The starting design is an antibody Fv that meets its target mainly through the heavy-chain CDR loops, with help from light CDR-L3. The target is a DUF6876 domain-containing protein from Aetokthonos hydrillicola, possibly just one domain of it.

Target: MSGAQEKKLKGMKMKLSDKASNLLLELRNFTGSETLFYIPPFKTFNYTEGVRYLAQEAGAYWLIQLIAGFQKDKRLKAKWEILLDFQLWKLTVNEDKTAVLCCEDGNYNVILSHKIEYTNFPLSEIELFCENQVLLLPTEH

Starting design: VH: EVKLVESGEGLVKPGGSLKLSCAASGFTRSSIFMSWVRQTPEKRLDWVAYIMKSGKNKYYADTVKGRFTISRDNARNTLYLQMSSLKSEDTAMYYCTRVGYFFSGRRFDVWGTGTTVTVSS VL: DIVMTQSQKFMSTSVGDRVSVTCKASQNVGSNVAWYQQKSGQSPKVVIYSASNRASGVPDRFTGSGSGTDFTLTISNVQSEDLAEYFCHQQNTQPTTFGGGTKLEIK

Here is the predicted structure of the unmutated complex.
Amino acid sequence: MSGAQEKKLKGMKMKLSDKASNLLLELRNFTGSETLFYIPPFKTFNYTEGVRYLAQEAGAYWLIQLIAGFQKDKRLKAKWEILLDFQLWKLTVNEDKTAVLCCEDGNYNVILSHKIEYTNFPLSEIELFCENQVLLLPTEH
Amino acid sequence: EVKLVESGEGLVKPGGSLKLSCAASGFTRSSIFMSWVRQTPEKRLDWVAYIMKSGKNKYYADTVKGRFTISRDNARNTLYLQMSSLKSEDTAMYYCTRVGYFFSGRRFDVWGTGTTVTVSS
Amino acid sequence: DIVMTQSQKFMSTSVGDRVSVTCKASQNVGSNVAWYQQKSGQSPKVVIYSASNRASGVPDRFTGSGSGTDFTLTISNVQSEDLAEYFCHQQNTQPTTFGGGTKLEIK
Repeated sequence: MSGAQEKKLKGMKMKLSDKASNLLLELRNFTGSETLFYIPPFKTFNYTEGVRYLAQEAGAYWLIQLIAGFQKDKRLKAKWEILLDFQLWKLTVNEDKTAVLCCEDGNYNVILSHKIEYTNFPLSEIELFCENQVLLLPTEH
Repeated sequence: EVKLVESGEGLVKPGGSLKLSCAASGFTRSSIFMSWVRQTPEKRLDWVAYIMKSGKNKYYADTVKGRFTISRDNARNTLYLQMSSLKSEDTAMYYCTRVGYFFSGRRFDVWGTGTTVTVSS
Repeated sequence: DIVMTQSQKFMSTSVGDRVSVTCKASQNVGSNVAWYQQKSGQSPKVVIYSASNRASGVPDRFTGSGSGTDFTLTISNVQSEDLAEYFCHQQNTQPTTFGGGTKLEIK
């Protein structure tokens, strides 16, 4: 985070809610996880304390569900030896509240791209890692 | 304090082989991405290879594919670069690096001290 | 491969001045550019990442700007310890590539 971006801009109302700004700050505090959570019915897919916090605060358990479901997708399975080890998931939310969820390998190759017709997700983007079917924040790695 | 120290410097003839090591210390958590970057005598920086946490996913610059092998030993906190079929163009200072990540963008946030590889007849 | 071009190989300035080091990418790289400082006899050190974010411990006189293809590292109130070579670096597209470097001289 740049020093210029940390200043409070007097007289300027933030375009994102105060909730979005607080969420970004709180996510930085998750640097590891002692507990893993699973999401039914996926017995081998887990997520960390930081991802749980994100899902709770952003109303985004749907995002965990969607990523968990994609673990069976043919495009991921075609490169499963690589992608079981590491996946990069990027959610990008457009101005019109449509969004795109992409999965990349660790070498900038796009594996899949999924359009989302509408979301109230409070951040314009978020990146998540998936390692051995554990979904985590990059700071928790 | 995170610290990276390379070793394995050498002078080799074209076609020769050399193995570089990088000892990591001060890490409280495993780094997911480790990399080798080299700096030529002309000061050009070239990415060489990187490797993910498990050691299974490995990526190489086209100029070294098939000749270099990156590997890691997480129990010893050590990164390796096995070089073979060396060419004069491989002459450089070799740095190991940690790829740092925060919610926006990757960067090489820790660099080793470097080790010299010279390839000449 | 994406070519990162630093058109000025040498720049000379004085303590207290403002200097800008430029970098041009041959293709759009978004904001996926970092800047590295290398002092003589030392390893490179990141000063800016994601085009405009200062790395930990970097003085606020260092600022980065740009997106797409044109990027700038600006050092305001230049100090003698800023004598170094500066490299831009894109991590948008594999292989990740560096600029040729700009050596800053303090007179």

Numbering is sequential along each chain, and binder residues are marked heavy or light. CDR-H1 lies against target Phe86, Phe129 and His141, while CDR-H2 meets Asp85 and the loop around Gly106. CDR-H3 spans Arg28 to Tyr108, and CDR-L3 touches Asn107 and Tyr108.

All structures and binding effects here are predictions from computer-modelled interfaces, not measurements. Each mutant is built on, and compared with, the current lead, initially the starting design.

## Mutant 1: light framework

What does light Tyr49Thr do, at a position with no steady target contact?

Prediction: The replacement is harmless in the model, but is not kept. Threonine makes no steady contact either, which probably explains the indifference.

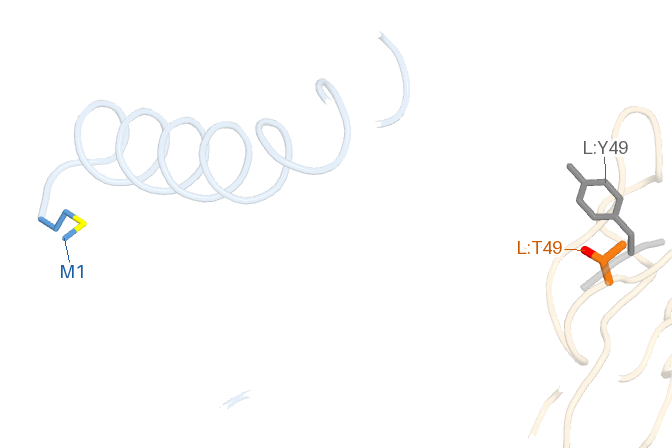
Light Tyr49Thr with target Met1, showing the old side chain in gray, the new one in orange and the target in blue. Here and below, any dashes link polar atoms that lie close in one sampled model; the text follows the consensus of the predictions, so the two can differ.

## Mutant 2: CDR-H2

Heavy Asn57 hydrogen-bonds to target Asp85 and the Ile82 backbone. How does Asn57Phe fare?

Prediction: It ties with the current lead in silico and is set aside. The ring rests against target Glu81, Ile82 and Asp85, perhaps making up in surface contact for the lost hydrogen bonds.

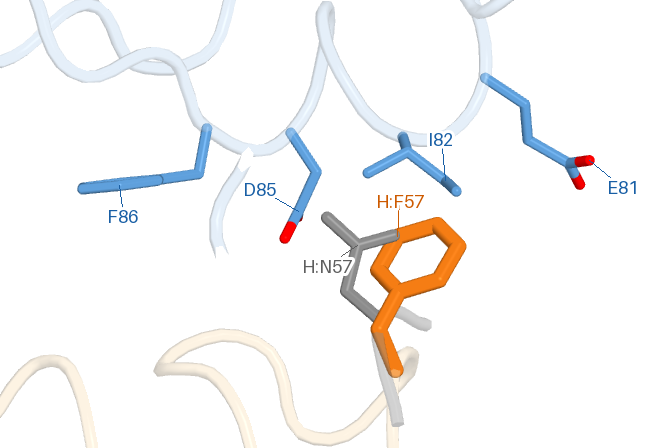
Heavy Asn57Phe with target Glu81, Ile82, Asp85 and Phe86.

## Mutant 3: CDR-H2

Heavy Tyr59 leans on target Asn107. What follows from Tyr59Leu?

Prediction: The modelled interface deteriorates sharply, and the mutant is dropped. No reliable binding arrangement emerges, so the contacts cannot explain the loss.

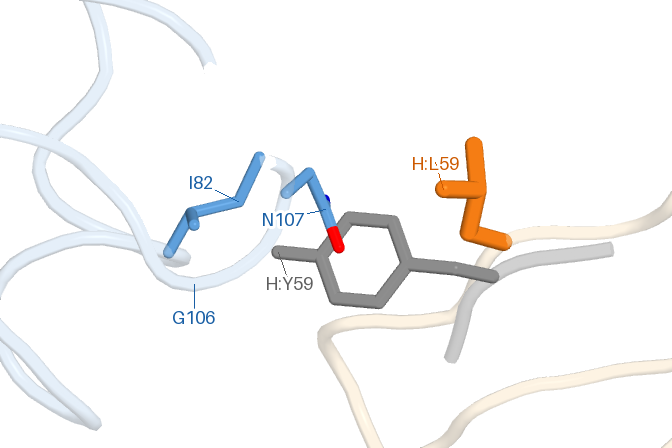
Heavy Tyr59Leu with target Ile82, Gly106 and Asn107.

## Mutant 4: CDR-L3

Light Gln91 touches target Tyr108 and hydrogen-bonds to it through its own backbone. What about Gln91Thr?

Prediction: Expected affinity is about the same, and the current lead stays. Threonine only grazes Tyr108, suggesting that the glutamine's contact is dispensable.

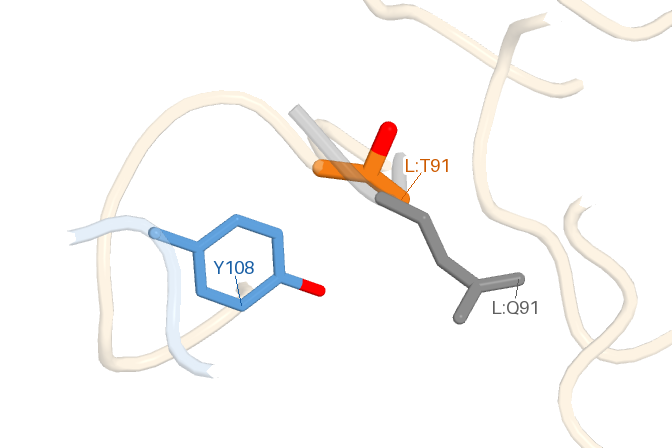
Light Gln91Thr with target Tyr108.

## Mutant 5: CDR-H1 and CDR-H2

Heavy Ser30 brushes target His141, and heavy Tyr50 hydrogen-bonds to the Gly106 backbone. What do Ser30Ala and Tyr50Arg do together?

Prediction: The pair is neutral in silico and is not adopted. Alanine stays peripheral, while arginine keeps the Gly106 bond and adds one to target Tyr108. The extra contact brings no evident net gain.

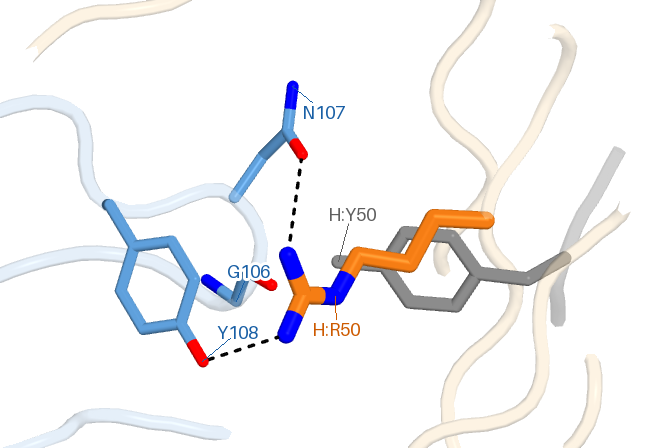
Heavy Tyr50Arg with target Gly106, Asn107 and Tyr108.

## Mutant 6: CDR-H2

How does heavy Tyr59Met compare, with a flexible chain replacing the ring beside target Asn107?

Prediction: This mutant is far less likely to bind, by the model, and is discarded. Its placement on the target is uncertain. As with leucine, hydrophobicity alone seems insufficient.

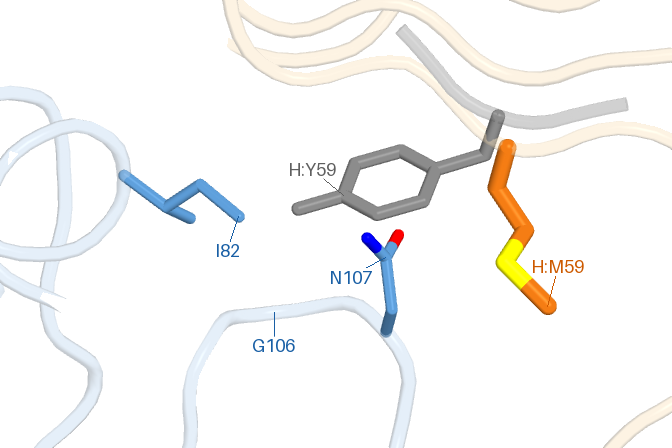
Heavy Tyr59Met with target Ile82, Gly106 and Asn107.

## Mutant 7: CDR-L3

Light Gln94 touches and hydrogen-bonds to target Asn107. What is the effect of Gln94Ala?

Prediction: It outperforms the current lead in silico and takes its place. Alanine still touches Asn107. Heavy Tyr50 shifts its hydrogen bond from target Gly106 to Tyr108, and heavy Tyr59 reaches Asp105. The smaller side chain may let this target loop settle against CDR-H2.

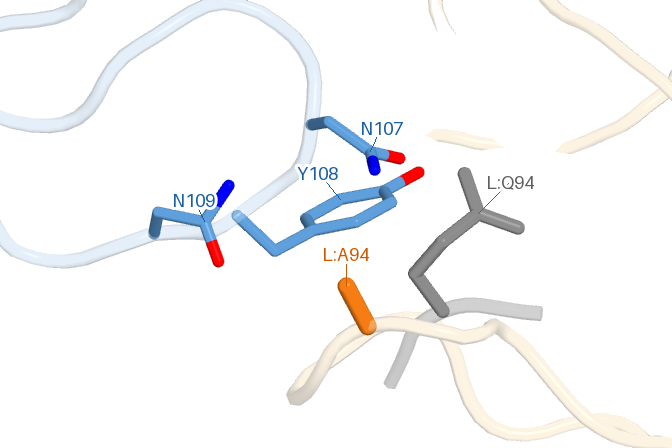
Light Gln94Ala with target Asn107, Tyr108 and Asn109.

## Mutant 8: CDR-H3 and CDR-L1

Heavy Ser104 contacts target Glu127, and light Asn32 skims Lys90. What comes of combining heavy Ser104Thr with light Asn32Arg?

Prediction: The pair is expected to enhance affinity, and both are carried forward. Threonine meets target Glu125, and arginine forms salt bridges with Glu104 and Glu127. Heavy Phe103 also gains a backbone-to-backbone hydrogen bond with Glu127. Pairing with the glutamates plausibly outweighs repulsion from nearby Lys90, but neither replacement is tested alone.

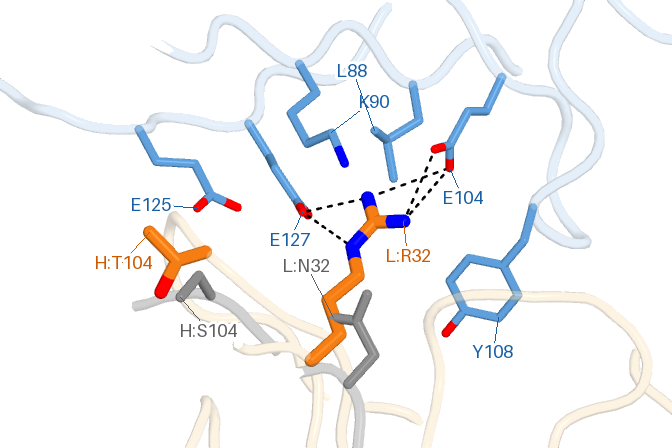
Light Asn32Arg and heavy Ser104Thr with target Lys90, Glu104, Glu125 and Glu127.

## Mutant 9: CDR-H2

Heavy Tyr59 now covers target Asp105, Gly106 and Asn107, hydrogen-bonding to the Gly106 backbone. What happens with Tyr59Ser?

Prediction: The mutant underperforms in silico and is rejected. Serine hydrogen-bonds to Asn107 but leaves Asp105 and Gly106, and heavy Asn57 shifts toward that loop. A hydroxyl without the ring apparently covers too little.

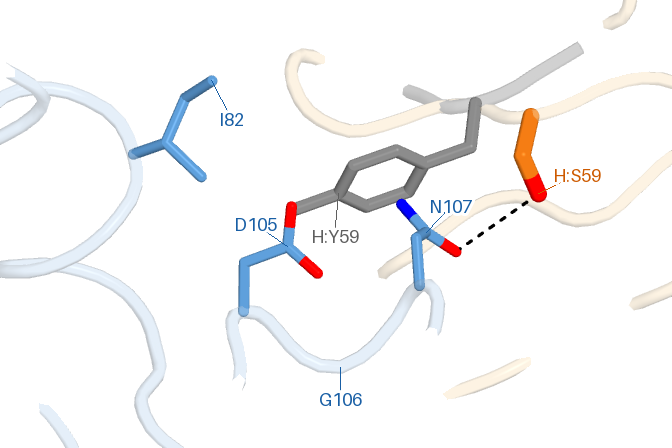
Heavy Tyr59Ser with target Asp105, Gly106 and Asn107.

## Mutant 10: CDR-H2 and CDR-H3

Heavy Tyr59 lies along that same loop, while heavy Phe103 nestles among target Leu24, Leu27, Arg28 and Leu137 to Thr139. How do Tyr59Val and Phe103Ile fare together?

Prediction: The modelled interface deteriorates greatly, so neither is kept. Valine touches only Asn107. Isoleucine meets Leu24, Leu27 and Ile126 but loses Arg28 and Leu137 to Thr139. Either lost ring could contribute.

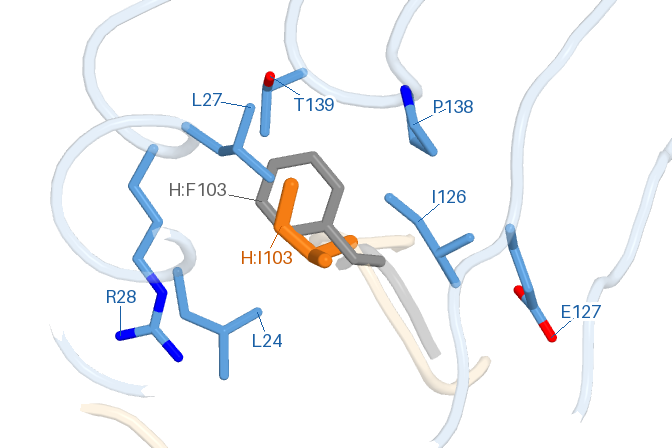
Heavy Phe103Ile with target Leu24, Leu27, Arg28, Ile126, Pro138 and Thr139.

## Mutant 11: CDR-H1 and CDR-H3

Heavy Ile32 contacts target Phe86, Phe129 and His141, and heavy Tyr101 contacts Phe129 and Pro138. What do Ile32Val and Tyr101Ile change?

Prediction: Modelled binding holds about level, and the current lead remains. Valine loses Phe86 and isoleucine loses Pro138, but both retain Phe129, which may be enough.

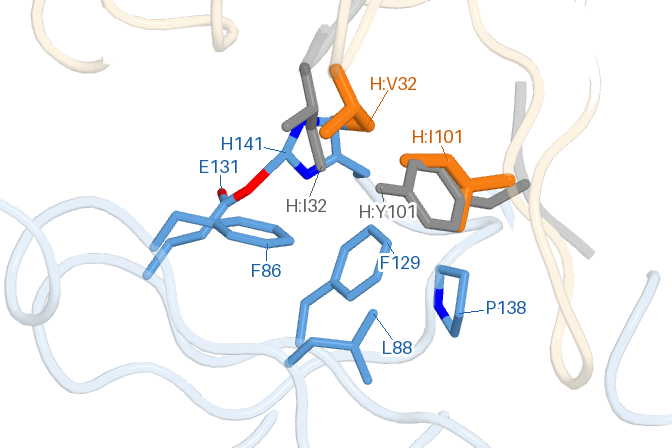
Heavy Ile32Val and Tyr101Ile with target Phe86, Phe129, Pro138 and His141.

## Mutant 12: CDR-H3

Heavy Arg106 lies against target Tyr108, hydrogen-bonding to it and to the Gly106 backbone. What does Arg106Leu do?

Prediction: It is expected to reduce affinity and is not retained. Leucine still touches Tyr108, but its side chain cannot donate hydrogen bonds, a likely reason for the decline.

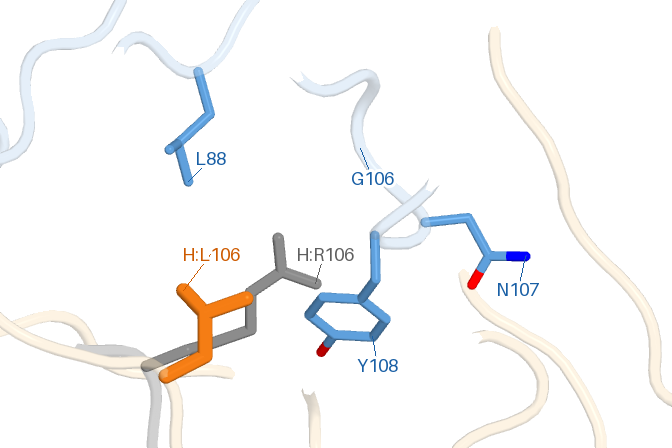
Heavy Arg106Leu with target Gly106, Asn107 and Tyr108.

## Mutant 13: CDR-H3

What does heavy Tyr101Ile do alone, where the tyrosine meets target Phe129 and Pro138?

Prediction: It is about as likely to bind, by the model, and is not carried forward. Isoleucine keeps both contacts here, so a nonpolar side chain without a ring appears adequate.

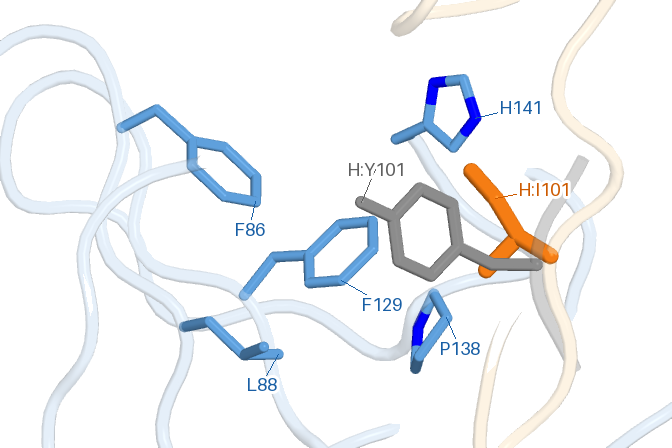
Heavy Tyr101Ile with target Phe129 and Pro138.

## Mutant 14: CDR-H2

Heavy Met52 rests on target Phe86 and Gly106. How does Met52Asn compare?

Prediction: The modelled interface improves, making this the current lead. Asparagine trades those contacts for a hydrogen bond to target Asp85, which heavy Lys56 now touches too. An amide probably suits this exposed acid better than methionine does.

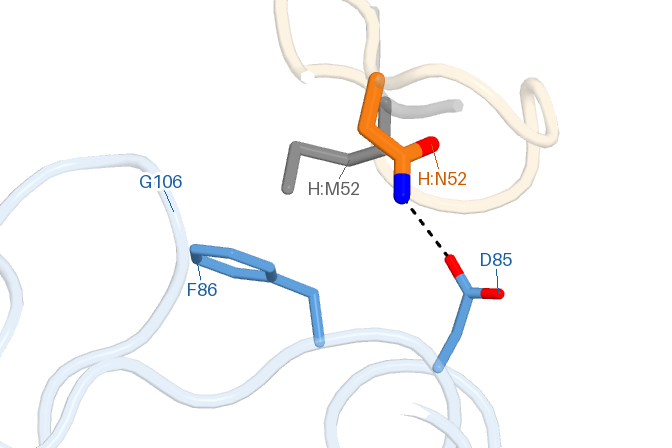
Heavy Met52Asn with target Asp85, Phe86 and Gly106.

## Mutant 15: CDR-H1

Heavy Ser31 only grazes target His141. What is the effect of Ser31Ala?

Prediction: The replacement is harmless in silico, and the current lead is unchanged. Alanine is just as peripheral, so the hydroxyl seems to contribute little.

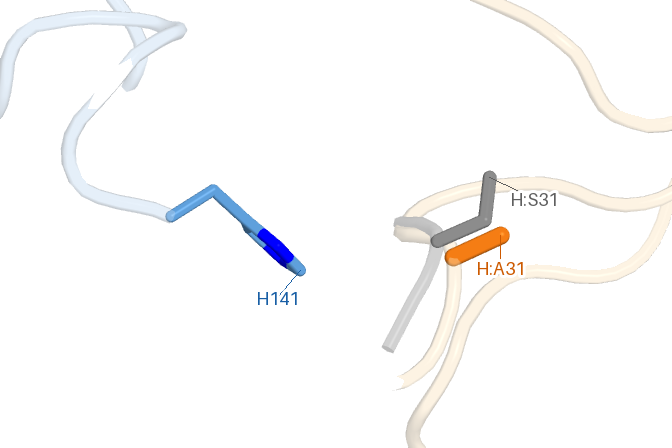
Heavy Ser31Ala with target His141.

## Mutant 16: CDR-H3

Heavy Phe103 sits among target Leu24, Leu27, Arg28, Ile126 and Leu137 to Thr139, with a backbone bond to Glu127. What does Phe103Ile do alone?

Prediction: It is harmful in the model and is dropped. Only the Leu27 contact survives. As in mutant 10, the shorter, branched side chain seems unable to fill this largely hydrophobic pocket.

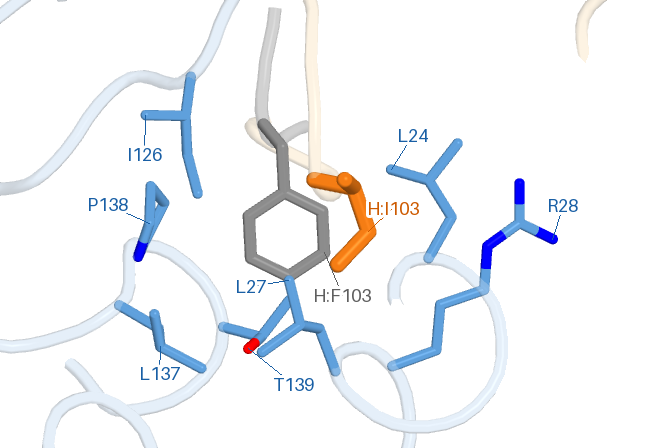
Heavy Phe103Ile with target Leu24, Leu27, Arg28, Ile126 and Leu137 to Thr139.

## Mutant 17: CDR-H2

What follows from heavy Tyr59Asn, where the tyrosine spans target Asp105 to Asn107 and bonds to the Gly106 backbone?

Prediction: The mutant underperforms badly in silico and is rejected. Asparagine engages only Asn107, and heavy Asn57 abandons target Ile82 and Asp85 for Asp105 and Asn107. The tyrosine may both cover this loop and hold CDR-H2 in position.

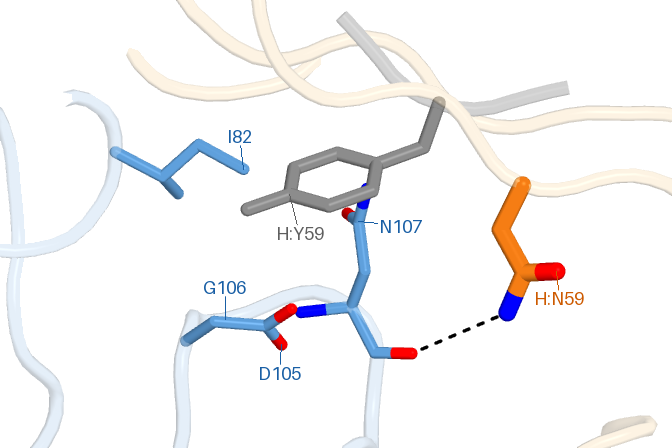
Heavy Tyr59Asn with target Ile82, Asp105, Gly106 and Asn107.

## The final design

The best design is mutant 14, carrying heavy Met52Asn and Ser104Thr with light Asn32Arg and Gln94Ala. It far outperforms the starting design in silico, and its interface is modelled with confidence.

Final design: VH: EVKLVESGEGLVKPGGSLKLSCAASGFTRSSIFMSWVRQTPEKRLDWVAYINKSGKNKYYADTVKGRFTISRDNARNTLYLQMSSLKSEDTAMYYCTRVGYFFTGRRFDVWGTGTTVTVSS VL: DIVMTQSQKFMSTSVGDRVSVTCKASQNVGSRVAWYQQKSGQSPKVVIYSASNRASGVPDRFTGSGSGTDFTLTISNVQSEDLAEYFCHQQNTAPTTFGGGTKLEIK

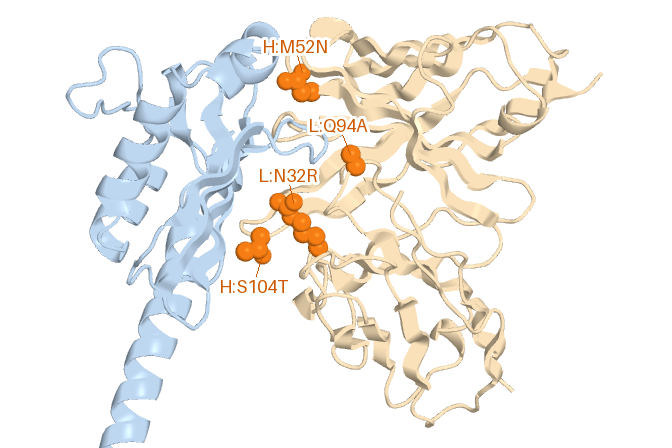
The final complex, with the target in pale blue, the binder in pale orange and side chains that differ from the start as orange spheres.

## What does this target want?

The predictions favor keeping tyrosine at heavy 59, across target Asp105 to Asn107, and phenylalanine at heavy 103, in the pocket around Leu24, Leu27 and Leu137. They also favor arginine at heavy 106, hydrogen-bonding to the Gly106 to Tyr108 loop.

Near target Asp85, the model prefers a hydrogen-bonding amide at heavy 52, and beside Asn107 it prefers a small alanine at light 94. Arginine at light 32, facing Glu104 and Glu127, is favored together with threonine at heavy 104.

Over target Phe129, smaller nonpolar side chains at heavy 32 and 101 appear sufficient. The replacements tried at heavy 30, 31, 50 and 57 and light 49 and 91 make little predicted difference.

The computed results argue against swapping heavy Tyr59 for aliphatic or small polar residues, shrinking heavy Phe103 to isoleucine, or exchanging heavy Arg106 for a nonpolar leucine.